The starting design was an antibody Fv with no well-defined position on its target, the bovine oocyte-expressed protein homolog. All structures and effects on binding described here were computed with a model, not measured.

Target sequence: MVDNAGDYEARGDRLLGFPLPSPRVRIRPWWFPAQELRNPLVFFLEAWLADLIFGPDRALVPEMEWMSQALLMVDAVDAGNLVEVTVFARPAVQRQVKSVLLSQASVHREQRARAEKMEQLEEFLKAQAPGPQVPQHPVA

Starting design: VH: QVQLVQSGAEVKKPGASVKVSCKASGYTFTKSYTNWVRQAPGQGLEWMGEILIRDGAPYYDEKFQGRVTMTRDTSISTAYMELSRLRSDDTAVYYCARRSIYTNDGLDYWGQGTTVTVSS VL: DIQMTQSPSFLSASVGDRVTITCRASQSISDDLAWYQQKPEKAPKRLIYKASSLQSGVPSRFSGSGSGTEFTLTISSLQPEDFATYYCQQSDSYPYTFGQGTKLEIK

The predicted pose of the binder on its target:
């Protein structure tokens, strides 16, 4: 918090007299040009990715909108199996935002796949081990 | 099935305002735009503007800027268009029409129209 | 604003005729063009979207073509119910302007 709160200059004054913008509401931010409300880009992600990418309750979306200069909607669809991502921006920005989000999705998918493979290995090894064994005394 | 049902005909005096409602059903209202188009007697179609329902942000044709206000109430799936400082040449049928957020293909469903007559 | 100009403004034709209506945009609108049919005292009905895609439920005798600045609506064999006024509309950029209309009457 220190590194962003109140920073006045490039050094990141954290206590400026100017409050940060209010938490992003789904209403169009003042900085967003009305002309860019038409022709959004729409794509889908698996629902389990939503909290990882957008934070719980979409908490990260307002900051993502601010940083990208886009308006984002993230809605559960397909009985909760998918999330629909809608990007309002100039076409080049739409593509850039989609590319970044798909890249983050790929990282999370890979991490999950790797974790699942390790779990499978652990279960395989447990199934190959003899049942719980009381060590027979080696002599000694 | 998609349906847009508009409020009834209005007769107004010059200088007054009119507010037309458009109740939507059969689609996800918040994943759409509602457009407003008018047609004076014996004339063609004139686009007035549209509103993105989810966030309530409108875009108005310059001709109506300052006199038109487009709003919506998502809790009852209803869009509104208000035109103020009415003149006799605002006499027209006013239509609402849907545009989906998924495509840029024009206005796929229309309301039945609301006749607004402005006379002294 | 993109100006949309239809021609002809008025067309007289007989049942069974092939009819072509054109719509010209003042600048390129890609394929962001829709065609509407309007009968007296009725709301317009979309026939064609994205210049050439037929709206579900619209008879196959209607077709659209074109891109950029010049577009056509064709009715291959005119039927009695096709006598109406036809409008094009661009949706490439705000404001979403309509053509002035083409009134199609029975000869």
């Amino acid at each position: 918090m220190v590194d962003n709160a109140g920073d006045y200059e490039a050094r990141g004054d954290r206590l400026l007299g100017f409050p940060l913008p209010s938490p992003r509401v789904r209403i169009r931010p003042w900085w967003f040009p009305a002309q860019e409300l038409r022709n959004p880009l729409v794509f889908f992600l698996e629902a389990w990715l939503a909290d990882l990418i957008f934070g719980p309750d979409r908490a990260l979306v307002p900051e993502m909108e601010w940083m990208s200069q886009a308006l984002l909607m993230v809605d559960a669809v397909d009985a909760g199996n998918l999330v629909e991502v809608t990007v309002f921006a100039r076409p080049a920005v739409q593509r850039q935002v989609k590319s970044v989000l798909l890249s983050q999705a790929s990282v999370h998918r890979e991490q999950r796949a790797r974790a699942e493979k390790m779990e499978q290995l652990e279960e395989f090894l447990k199934a190959q081990a003899p049942g719980p064994q009381v060590p027979q005394h080696p002599v000694a | 099935q998609v349906q847009l049902v508009q409020s009834g005909a209005e007769v107004k005096k010059p200088g007054a305002s009119v507010k037309v409602s458009c109740k939507a059903s059969g689609y996800t209202f918040t994943k759409s735009y509602t457009n407003w188009v008018r047609q004076a007697p014996g004339q063609g179609l004139e686009w007035m503007g549209e509103i993105l329902i989810r966030d309530g942000a409108p875009y108005y044709d310059e001709k109506f800027q300052g006199r038109v206000t487009m709003t919506r109430d998502t809790s009852i799936s209803t869009a509104y268009m208000e035109l103020s400082r009415l003149r006799s040449d605002d006499t027209a049928v006013y239509y609402c029409a849907r545009r989906s957020i998924y495509t840029n293909d024009g206005l796929d469903y229309w309301g039945q129209g609301t006749t607004v007559t402005v006379s002294s | 604003d993109i100006q949309m100009t239809q021609s002809p403004s008025f067309l007289s034709a007989s049942v069974g005729d092939r009819v072509t209506i054109t719509c010209r945009a003042s600048q390129s609108i890609s394929d962001d063009l829709a065609w509407y049919q309007q009968k007296p005292e009725k709301a317009p009905k979309r026939l064609i979207y994205k210049a050439s895609s037929l709206q579900s439920g619209v008879p196959s005798r209607f077709s659209g073509s074109g891109s950029g600045t010049e577009f056509t609506l064709t009715i291959s064999s005119l039927q009695p119910e096709d006598f109406a006024t036809y409008y094009c509309q661009q949706s490439d950029s705000y404001p979403y302007t309509f053509g002035q209309g083409t009134k199609l009457e029975i000869k």

Binder residues are marked HC (heavy chain) or LC (light chain) and numbered sequentially along each chain, not by an antibody scheme.

## Variant 1: HC 104, LC 94

Mutating HC asparagine 104 to serine in CDR-H3 and LC tyrosine 94 to aspartate in CDR-L3 left predicted binding equally poor. Neither design settled on the target, so there were no reliable contacts to compare. The start remained the running best.

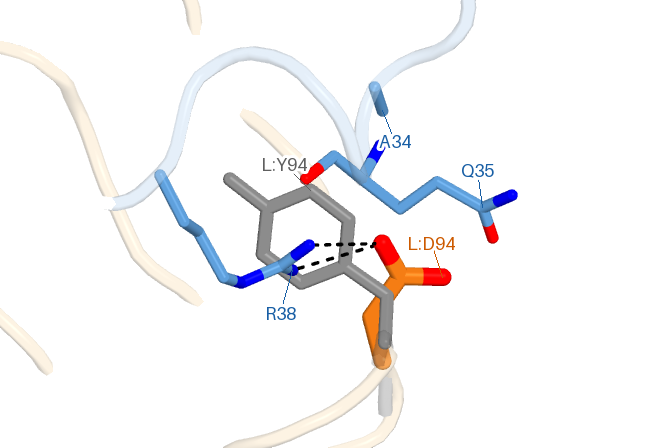
LC tyrosine 94 to aspartate, with the old binder overlaid on the new pose, the old side chain gray, the new one orange, and target Ala34, Gln35 and Arg38 blue. The close-ups each come from a single predicted structure, whose polar contacts are dashed; the text counts only contacts that most of the models share.

## Variant 2: LC 94

Changing LC tyrosine 94 to valine made no difference in silico. A smaller hydrophobic side chain left the placement just as uncertain, and it was not kept.

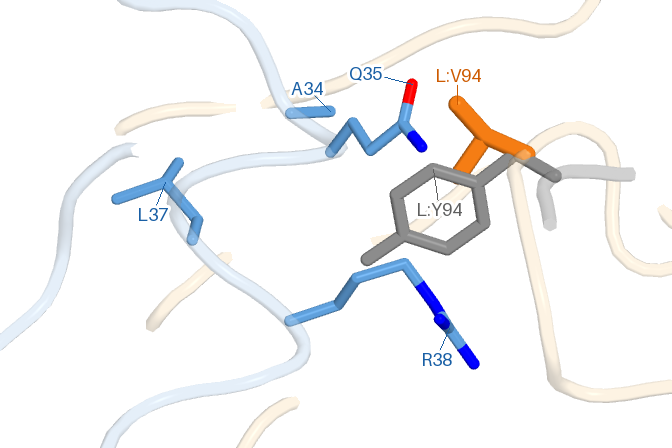
LC tyrosine 94 to valine, with target Ala34, Gln35, Leu37 and Arg38.

## Variant 3: LC 91 and 93

With LC serine 91 to aspartate and LC serine 93 to aspartate, both in CDR-L3, the design outperformed the start in silico. A defined pose emerged, in which LC Asp93 formed a salt bridge with target Arg38 while LC Asp91 only grazed it. Negative charge beside this arginine plausibly helped locate the antibody, although neither mutation was tested alone. Both entered the running best.

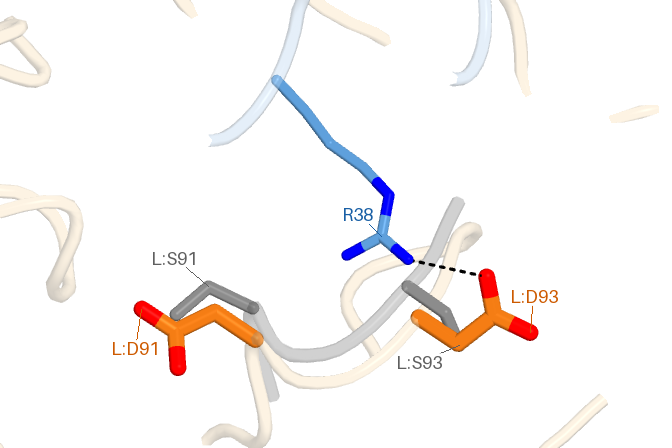
LC serine 91 to aspartate and serine 93 to aspartate, with target Arg38.

## Variant 4: HC 33, LC 93

Combining HC tyrosine 33 to valine in CDR-H1 with LC aspartate 93 to serine made binding far less likely, by the model. HC Tyr33 had rested against target Leu37 and Arg38 and hydrogen-bonded to their backbone, which valine's side chain cannot do. Serine also gave up the charge that had paired with target Arg38. Either loss could have contributed to the disappearance of the pose.

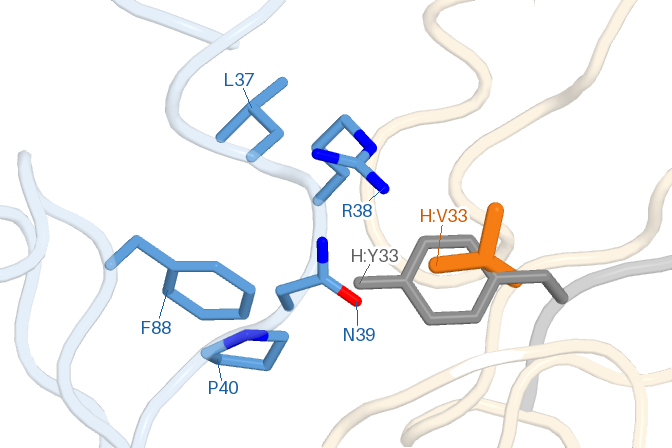
HC tyrosine 33 to valine, with target Leu37, Arg38, Pro40 and Phe88.

## Variant 5: HC 33 and 55

Together, HC tyrosine 33 to leucine and HC aspartate 55 to leucine were expected to hurt greatly. No dependable pose remained. Leucine lacks the ring and hydroxyl that HC Tyr33 had offered the target, whereas HC Asp55, in CDR-H2, had only brushed target Arg28, Leu37 and Leu71. The tyrosine therefore seemed the costlier loss.

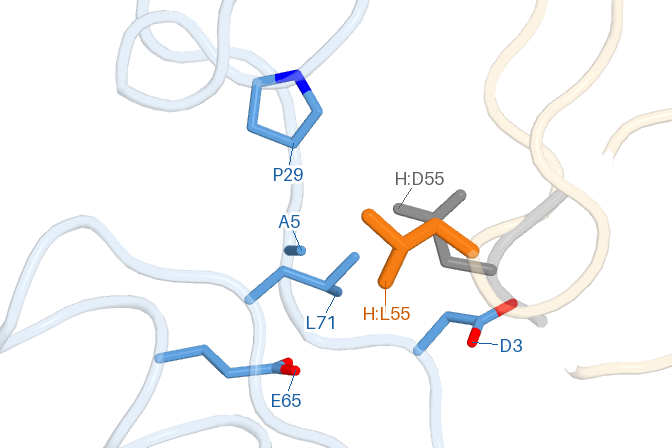
Overlay of HC aspartate 55 to leucine, with target Pro29, Glu65 and Leu71.

## Variant 6: HC 31 and 99

The pair HC lysine 31 to asparagine and HC arginine 99 to tryptophan roughly matched the running best in silico. In CDR-H1, HC Lys31 had formed salt bridges with target Asp75 and Glu84, and in CDR-H3, HC Arg99 had hydrogen-bonded to the backbone of target Arg38. The antibody now sat differently, with the asparagine against target Phe44 and Val77 and the tryptophan just reaching target Lys98. This rearrangement may have offset the losses, but it was not adopted.

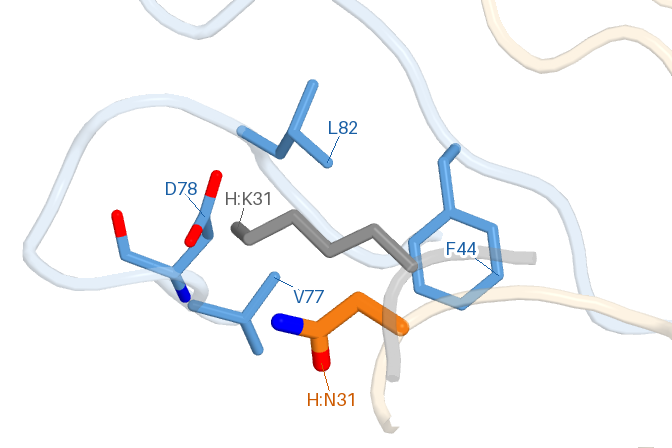
Overlay of HC lysine 31 to asparagine, with target Phe44 and Val77.

## Variant 7: HC 31, LC 92

A variant carrying HC lysine 31 to arginine and LC aspartate 92 to tryptophan underperformed badly in silico. The model could no longer place it. Arginine preserved the positive charge, while tryptophan removed an acid and added bulk where CDR-L3 had made a backbone hydrogen bond to target Arg38. The tryptophan looked more disruptive, but the effects were not separated.

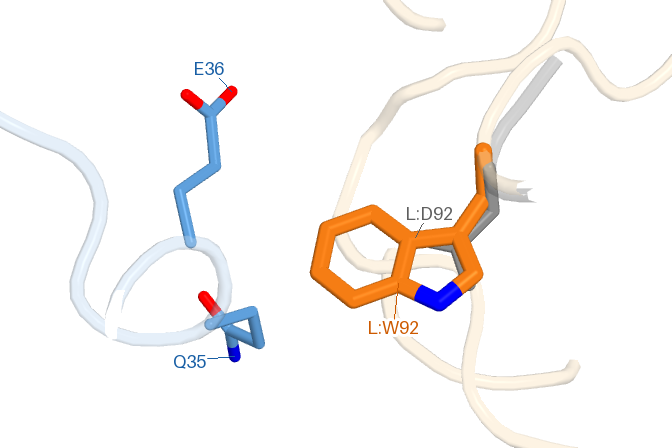
Overlay of LC aspartate 92 to tryptophan, with target Gln35 and Glu36.

## Variant 8: HC 104

On its own, HC asparagine 104 to histidine made the design less likely to bind, by the model. The asparagine had lain against target Asn39, and with histidine the pose became uncertain. The larger ring may have fitted poorly in this part of CDR-H3.

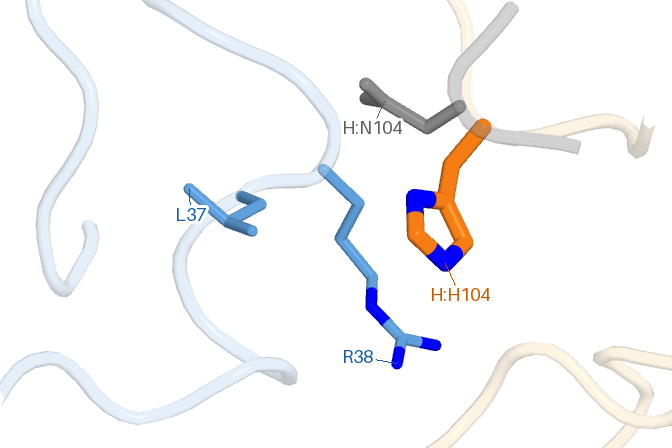
Overlay of HC asparagine 104 to histidine, with target Leu37 and Arg38.

## Variant 9: LC 93 and 94

Pairing LC aspartate 93 to serine with LC tyrosine 94 to aspartate was expected to hurt severely. The pose was lost, along with the salt bridge to target Arg38 and the tyrosine's packing against target Gln35 and Arg38. In this background, an acid one position along apparently could not replace those interactions.

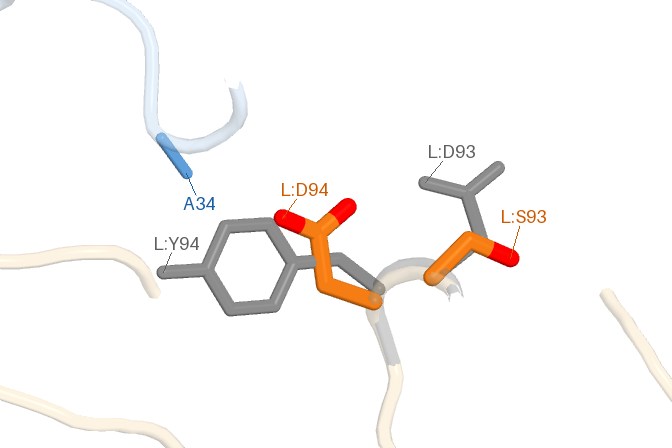
Overlay of LC aspartate 93 to serine and tyrosine 94 to aspartate, with target Ala34.

## Variant 10: HC 33 and 54

Mutating HC tyrosine 33 to asparagine and HC arginine 54 to valine left the design far less likely to bind, by the model. From CDR-H2, HC Arg54 had leaned on target Val25 and Met73 and formed a salt bridge with target Asp75. Valine has neither that reach nor that charge, and asparagine was probably too short to stand in for tyrosine. No clear pose survived.

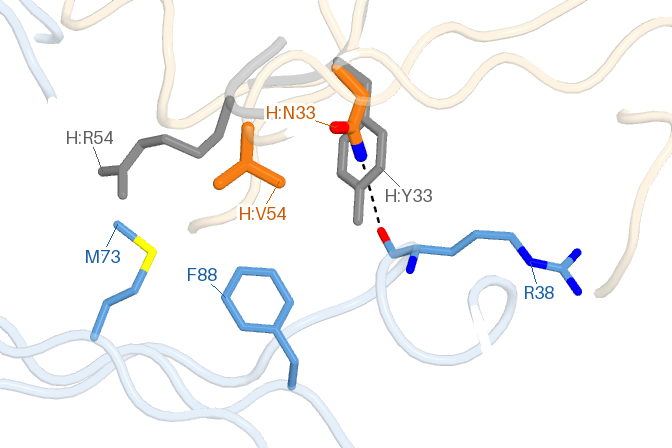
Overlay of HC tyrosine 33 to asparagine and arginine 54 to valine, with target Arg38, Met73 and Phe88.

## Variant 11: HC 33 and 54

With HC tyrosine 33 to tryptophan and HC arginine 54 to lysine, the design underperformed in silico. Retaining an aromatic ring and a positive charge may explain why the setback was milder than the previous one. Still, the placement became unreliable, suggesting that exact geometry mattered at target Leu37 and Arg38, at target Asp75, or at both sites.

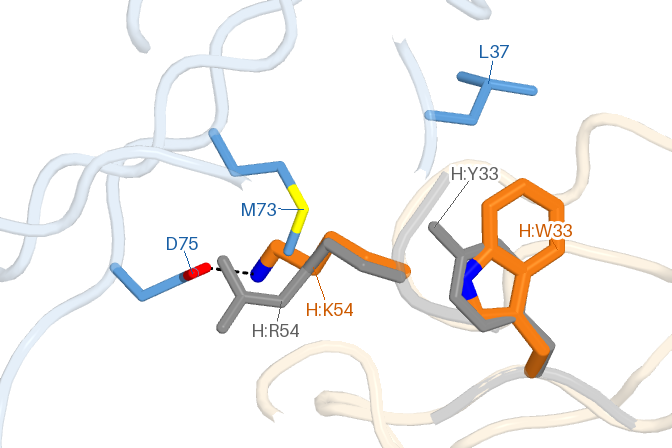
Overlay of HC tyrosine 33 to tryptophan and arginine 54 to lysine, with target Leu37, Met73 and Asp75.

## Variant 12: HC 33

The single mutation HC tyrosine 33 to isoleucine was expected to hurt greatly. Replacing this residue was enough to undo the pose, implying that hydrophobicity alone could not reproduce the tyrosine's packing and hydrogen bonding at target Leu37 and Arg38. Variant 3 remained the running best.

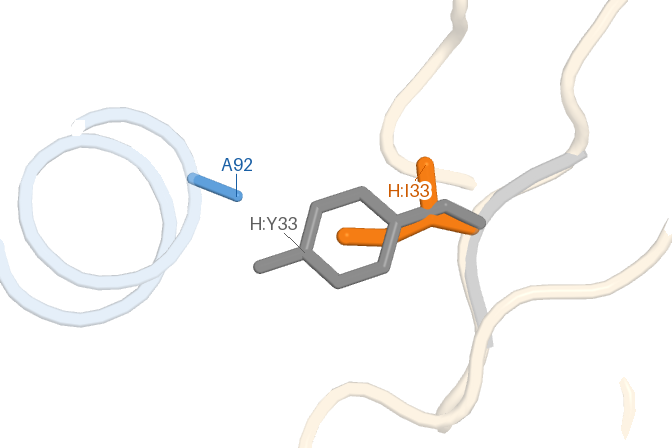
Overlay of HC tyrosine 33 to isoleucine, with target Ala92.

## Variant 13: HC 55 and 57

The combination of HC aspartate 55 to leucine and HC alanine 57 to threonine far outperformed the running best in silico. Both CDR-H2 positions went from skimming target Leu37 to packing against it. Removing a charge and adding nonpolar surface probably suited this hydrophobic patch, and both mutations were carried forward. The same leucine had appeared in variant 5, strengthening the suspicion that losing HC Tyr33 caused that decline.

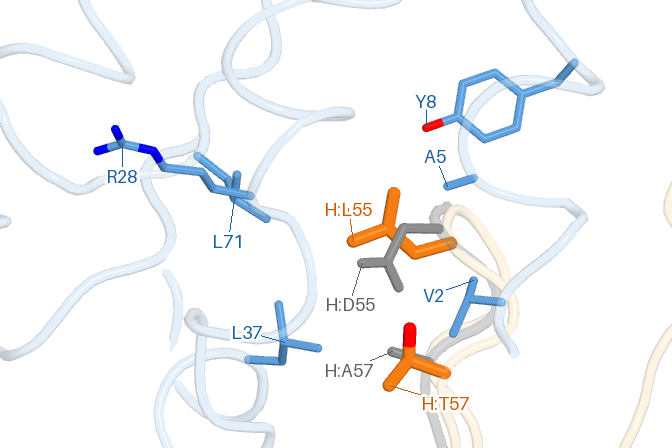
HC aspartate 55 to leucine and alanine 57 to threonine, with target Arg28, Leu37 and Leu71.

## Variant 14: HC 33, 57 and 58, LC 94

This variant combined HC tyrosine 33 to isoleucine, HC threonine 57 to valine, HC proline 58 to threonine and LC tyrosine 94 to aspartate, and it underperformed heavily in silico. HC Pro58 had made no lasting contact, but the others had covered target Gln35, Leu37 and Arg38 between them. The isoleucine, already damaging alone, could account for the loss of the pose, so little was learned about its companions.

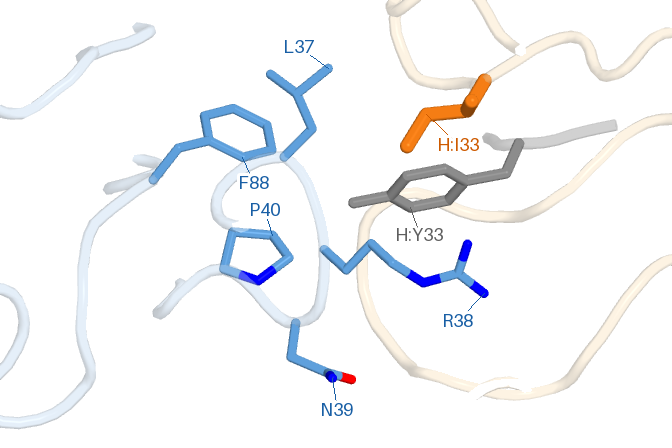
HC tyrosine 33 to isoleucine, with target Leu37, Arg38, Pro40 and Phe88.

## Variant 15: HC 55

Changing HC leucine 55 to methionine made binding more likely, by the model. Leucine had contacted target Leu37, while methionine also reached target Arg26, Arg28, Leu71, Met73 and Phe88, probably because its longer, unbranched chain could follow the surface. The pose shifted, and HC Arg54 gained packing against target Arg24 and hydrogen bonds to the target backbone at Arg24 and Arg26. This became the running best.

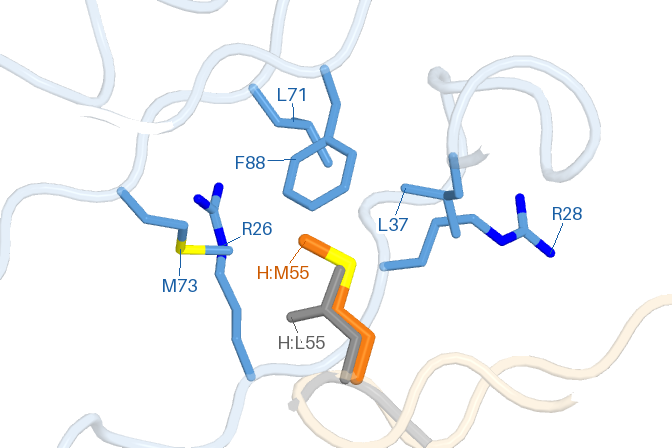
Overlay of HC leucine 55 to methionine, with target Arg26, Arg28, Leu37, Leu71, Met73 and Phe88.

## Variant 16: HC 54 and 55, LC 91 and 93

Taken together, HC arginine 54 to methionine, HC methionine 55 to leucine, LC aspartate 91 to tyrosine and LC aspartate 93 to asparagine were expected neither to help nor to hurt. The salt bridges from HC Arg54 to target Asp75 and from LC Asp93 to target Arg38 disappeared. HC Leu55 drew back to target Leu37, and the new LC residues made only glancing contact.

However, HC Met54 lay against target Met73 and Phe88, and a shifted pose let HC Tyr59 hydrogen-bond to target Gln35. Gains seemed to balance losses, and the running best was unchanged.

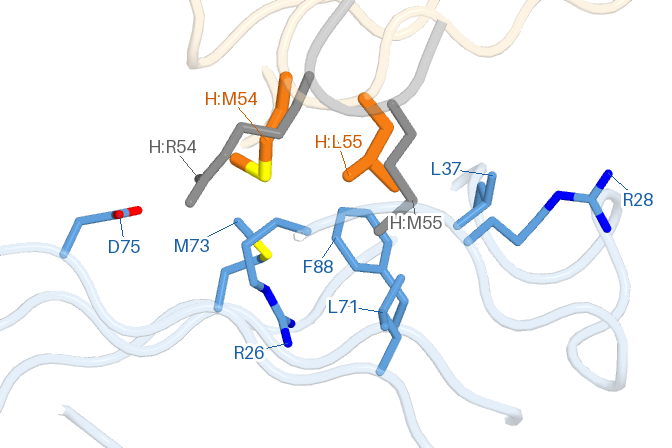
HC arginine 54 to methionine and methionine 55 to leucine, with target Leu37, Met73, Asp75 and Phe88.

## Variant 17: HC 30, 103 and 104, LC 94

A design with HC threonine 30 to isoleucine, HC threonine 103 to aspartate, HC asparagine 104 to glycine and LC tyrosine 94 to aspartate outperformed the running best in silico. In CDR-H1, HC Ile30 met target Pro23 and Arg24, where threonine had made no consistent contact. LC Asp94 traded the tyrosine's packing for a salt bridge with target Arg38, and HC Glu50 packed against that arginine as the pose shifted. HC position 103 still had no steady partner, and glycine gave up the contact with target Asn39.

All four mutations were kept, though none could be credited alone. LC Asp94 had also appeared in unsuccessful variants, so its value may have depended on the surrounding sequence.

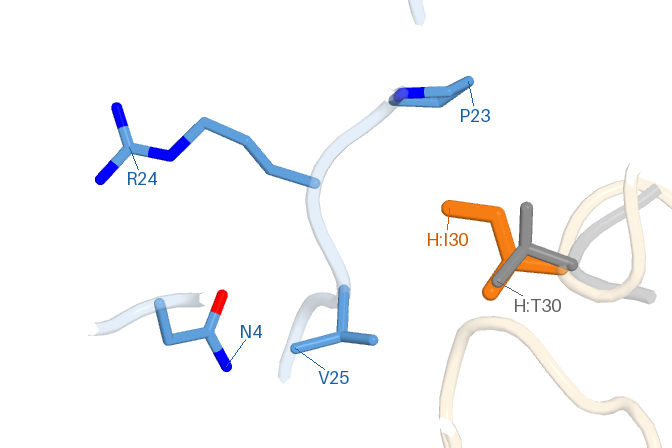
HC threonine 30 to isoleucine, with target Pro23, Arg24 and Val25.

## Variant 18: HC 30 and 57

After HC isoleucine 30 to threonine and HC threonine 57 to valine, binding was about as likely as before, by the model. HC position 30 exchanged its packing for a backbone hydrogen bond to target Asp3, while HC Ser25 and Gly26 engaged target Asn4. The valine kept contact with target Leu37 and added Arg28. These gains may have compensated for the lost packing, but neither mutation was retained.

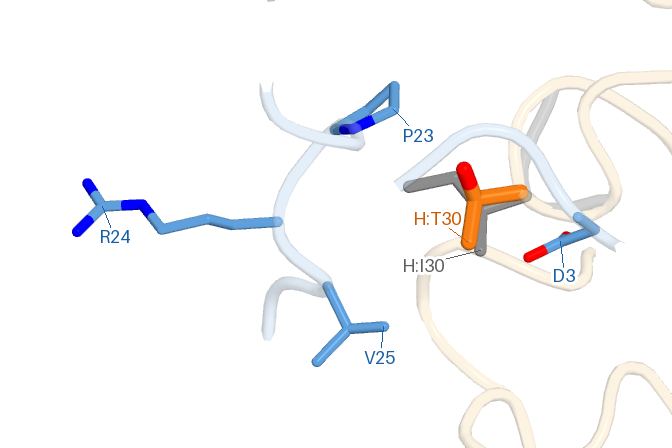
HC isoleucine 30 to threonine, with target Asp3, Pro23 and Arg24.

## Variant 19: HC 31

Mutating HC lysine 31 to aspartate was expected to hurt severely. The lysine had contacted target Pro23, Asp75 and Glu84, forming a salt bridge with the last. Aspartate was probably repelled by this acidic patch, and the antibody no longer had a defined position.

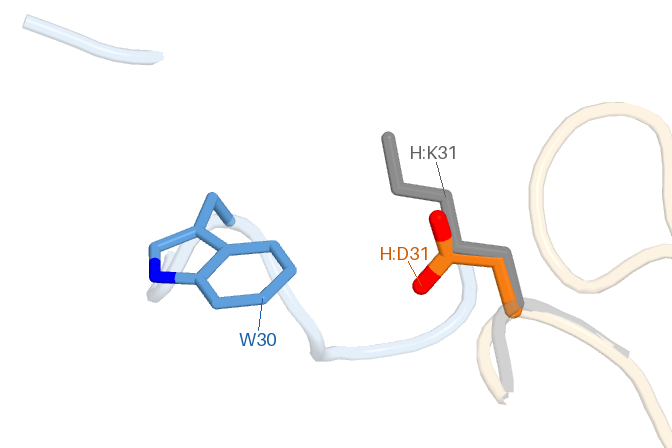
Overlay of HC lysine 31 to aspartate, with target Trp30.

## The overall best

Variant 17 was the overall best, with a confidently modelled interface and far better predicted binding than the start. It carried HC Ile30, Met55, Thr57, Asp103 and Gly104, together with LC Asp91, Asp93 and Asp94.

Final design: VH: QVQLVQSGAEVKKPGASVKVSCKASGYTFIKSYTNWVRQAPGQGLEWMGEILIRMGTPYYDEKFQGRVTMTRDTSISTAYMELSRLRSDDTAVYYCARRSIYDGDGLDYWGQGTTVTVSS VL: DIQMTQSPSFLSASVGDRVTITCRASQSISDDLAWYQQKPEKAPKRLIYKASSLQSGVPSRFSGSGSGTEFTLTISSLQPEDFATYYCQQDDDDPYTFGQGTKLEIK

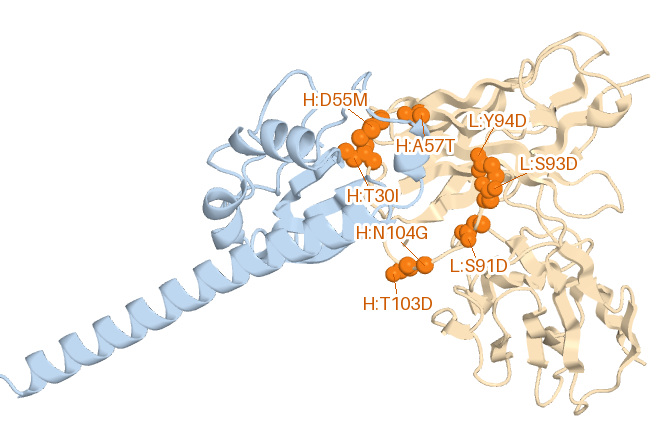
The final complex, with the target pale blue, the binder pale orange, and side chains that differ from the start as orange spheres.

The predictions favored an interface centered on target Leu37 and Arg38. HC Tyr33 hydrogen-bonded to their backbone, and every variant that replaced it underperformed. Target Arg38 suited acidic and hydrogen-bonding partners, finally HC Glu50, LC Asp94 and LC Tyr96, although the CDR-L3 acid involved varied. The patch around target Leu37, Leu71 and Phe88 suited uncharged packing from HC Leu52, Met55 and Thr57, with methionine preferred over leucine at HC position 55.

Around that center, the model favored HC Lys31 facing target Asp75 and Glu84, while HC Ile101 and Tyr102 covered target Val42. HC position 54 appeared to suit a long side chain, either arginine or, alongside other mutations, methionine. HC position 30 was more forgiving. The predictions argued most directly against replacing HC Tyr33, putting an acid at HC position 31, or putting histidine at HC position 104, and more tentatively against valine at HC position 54 or tryptophan at LC position 92.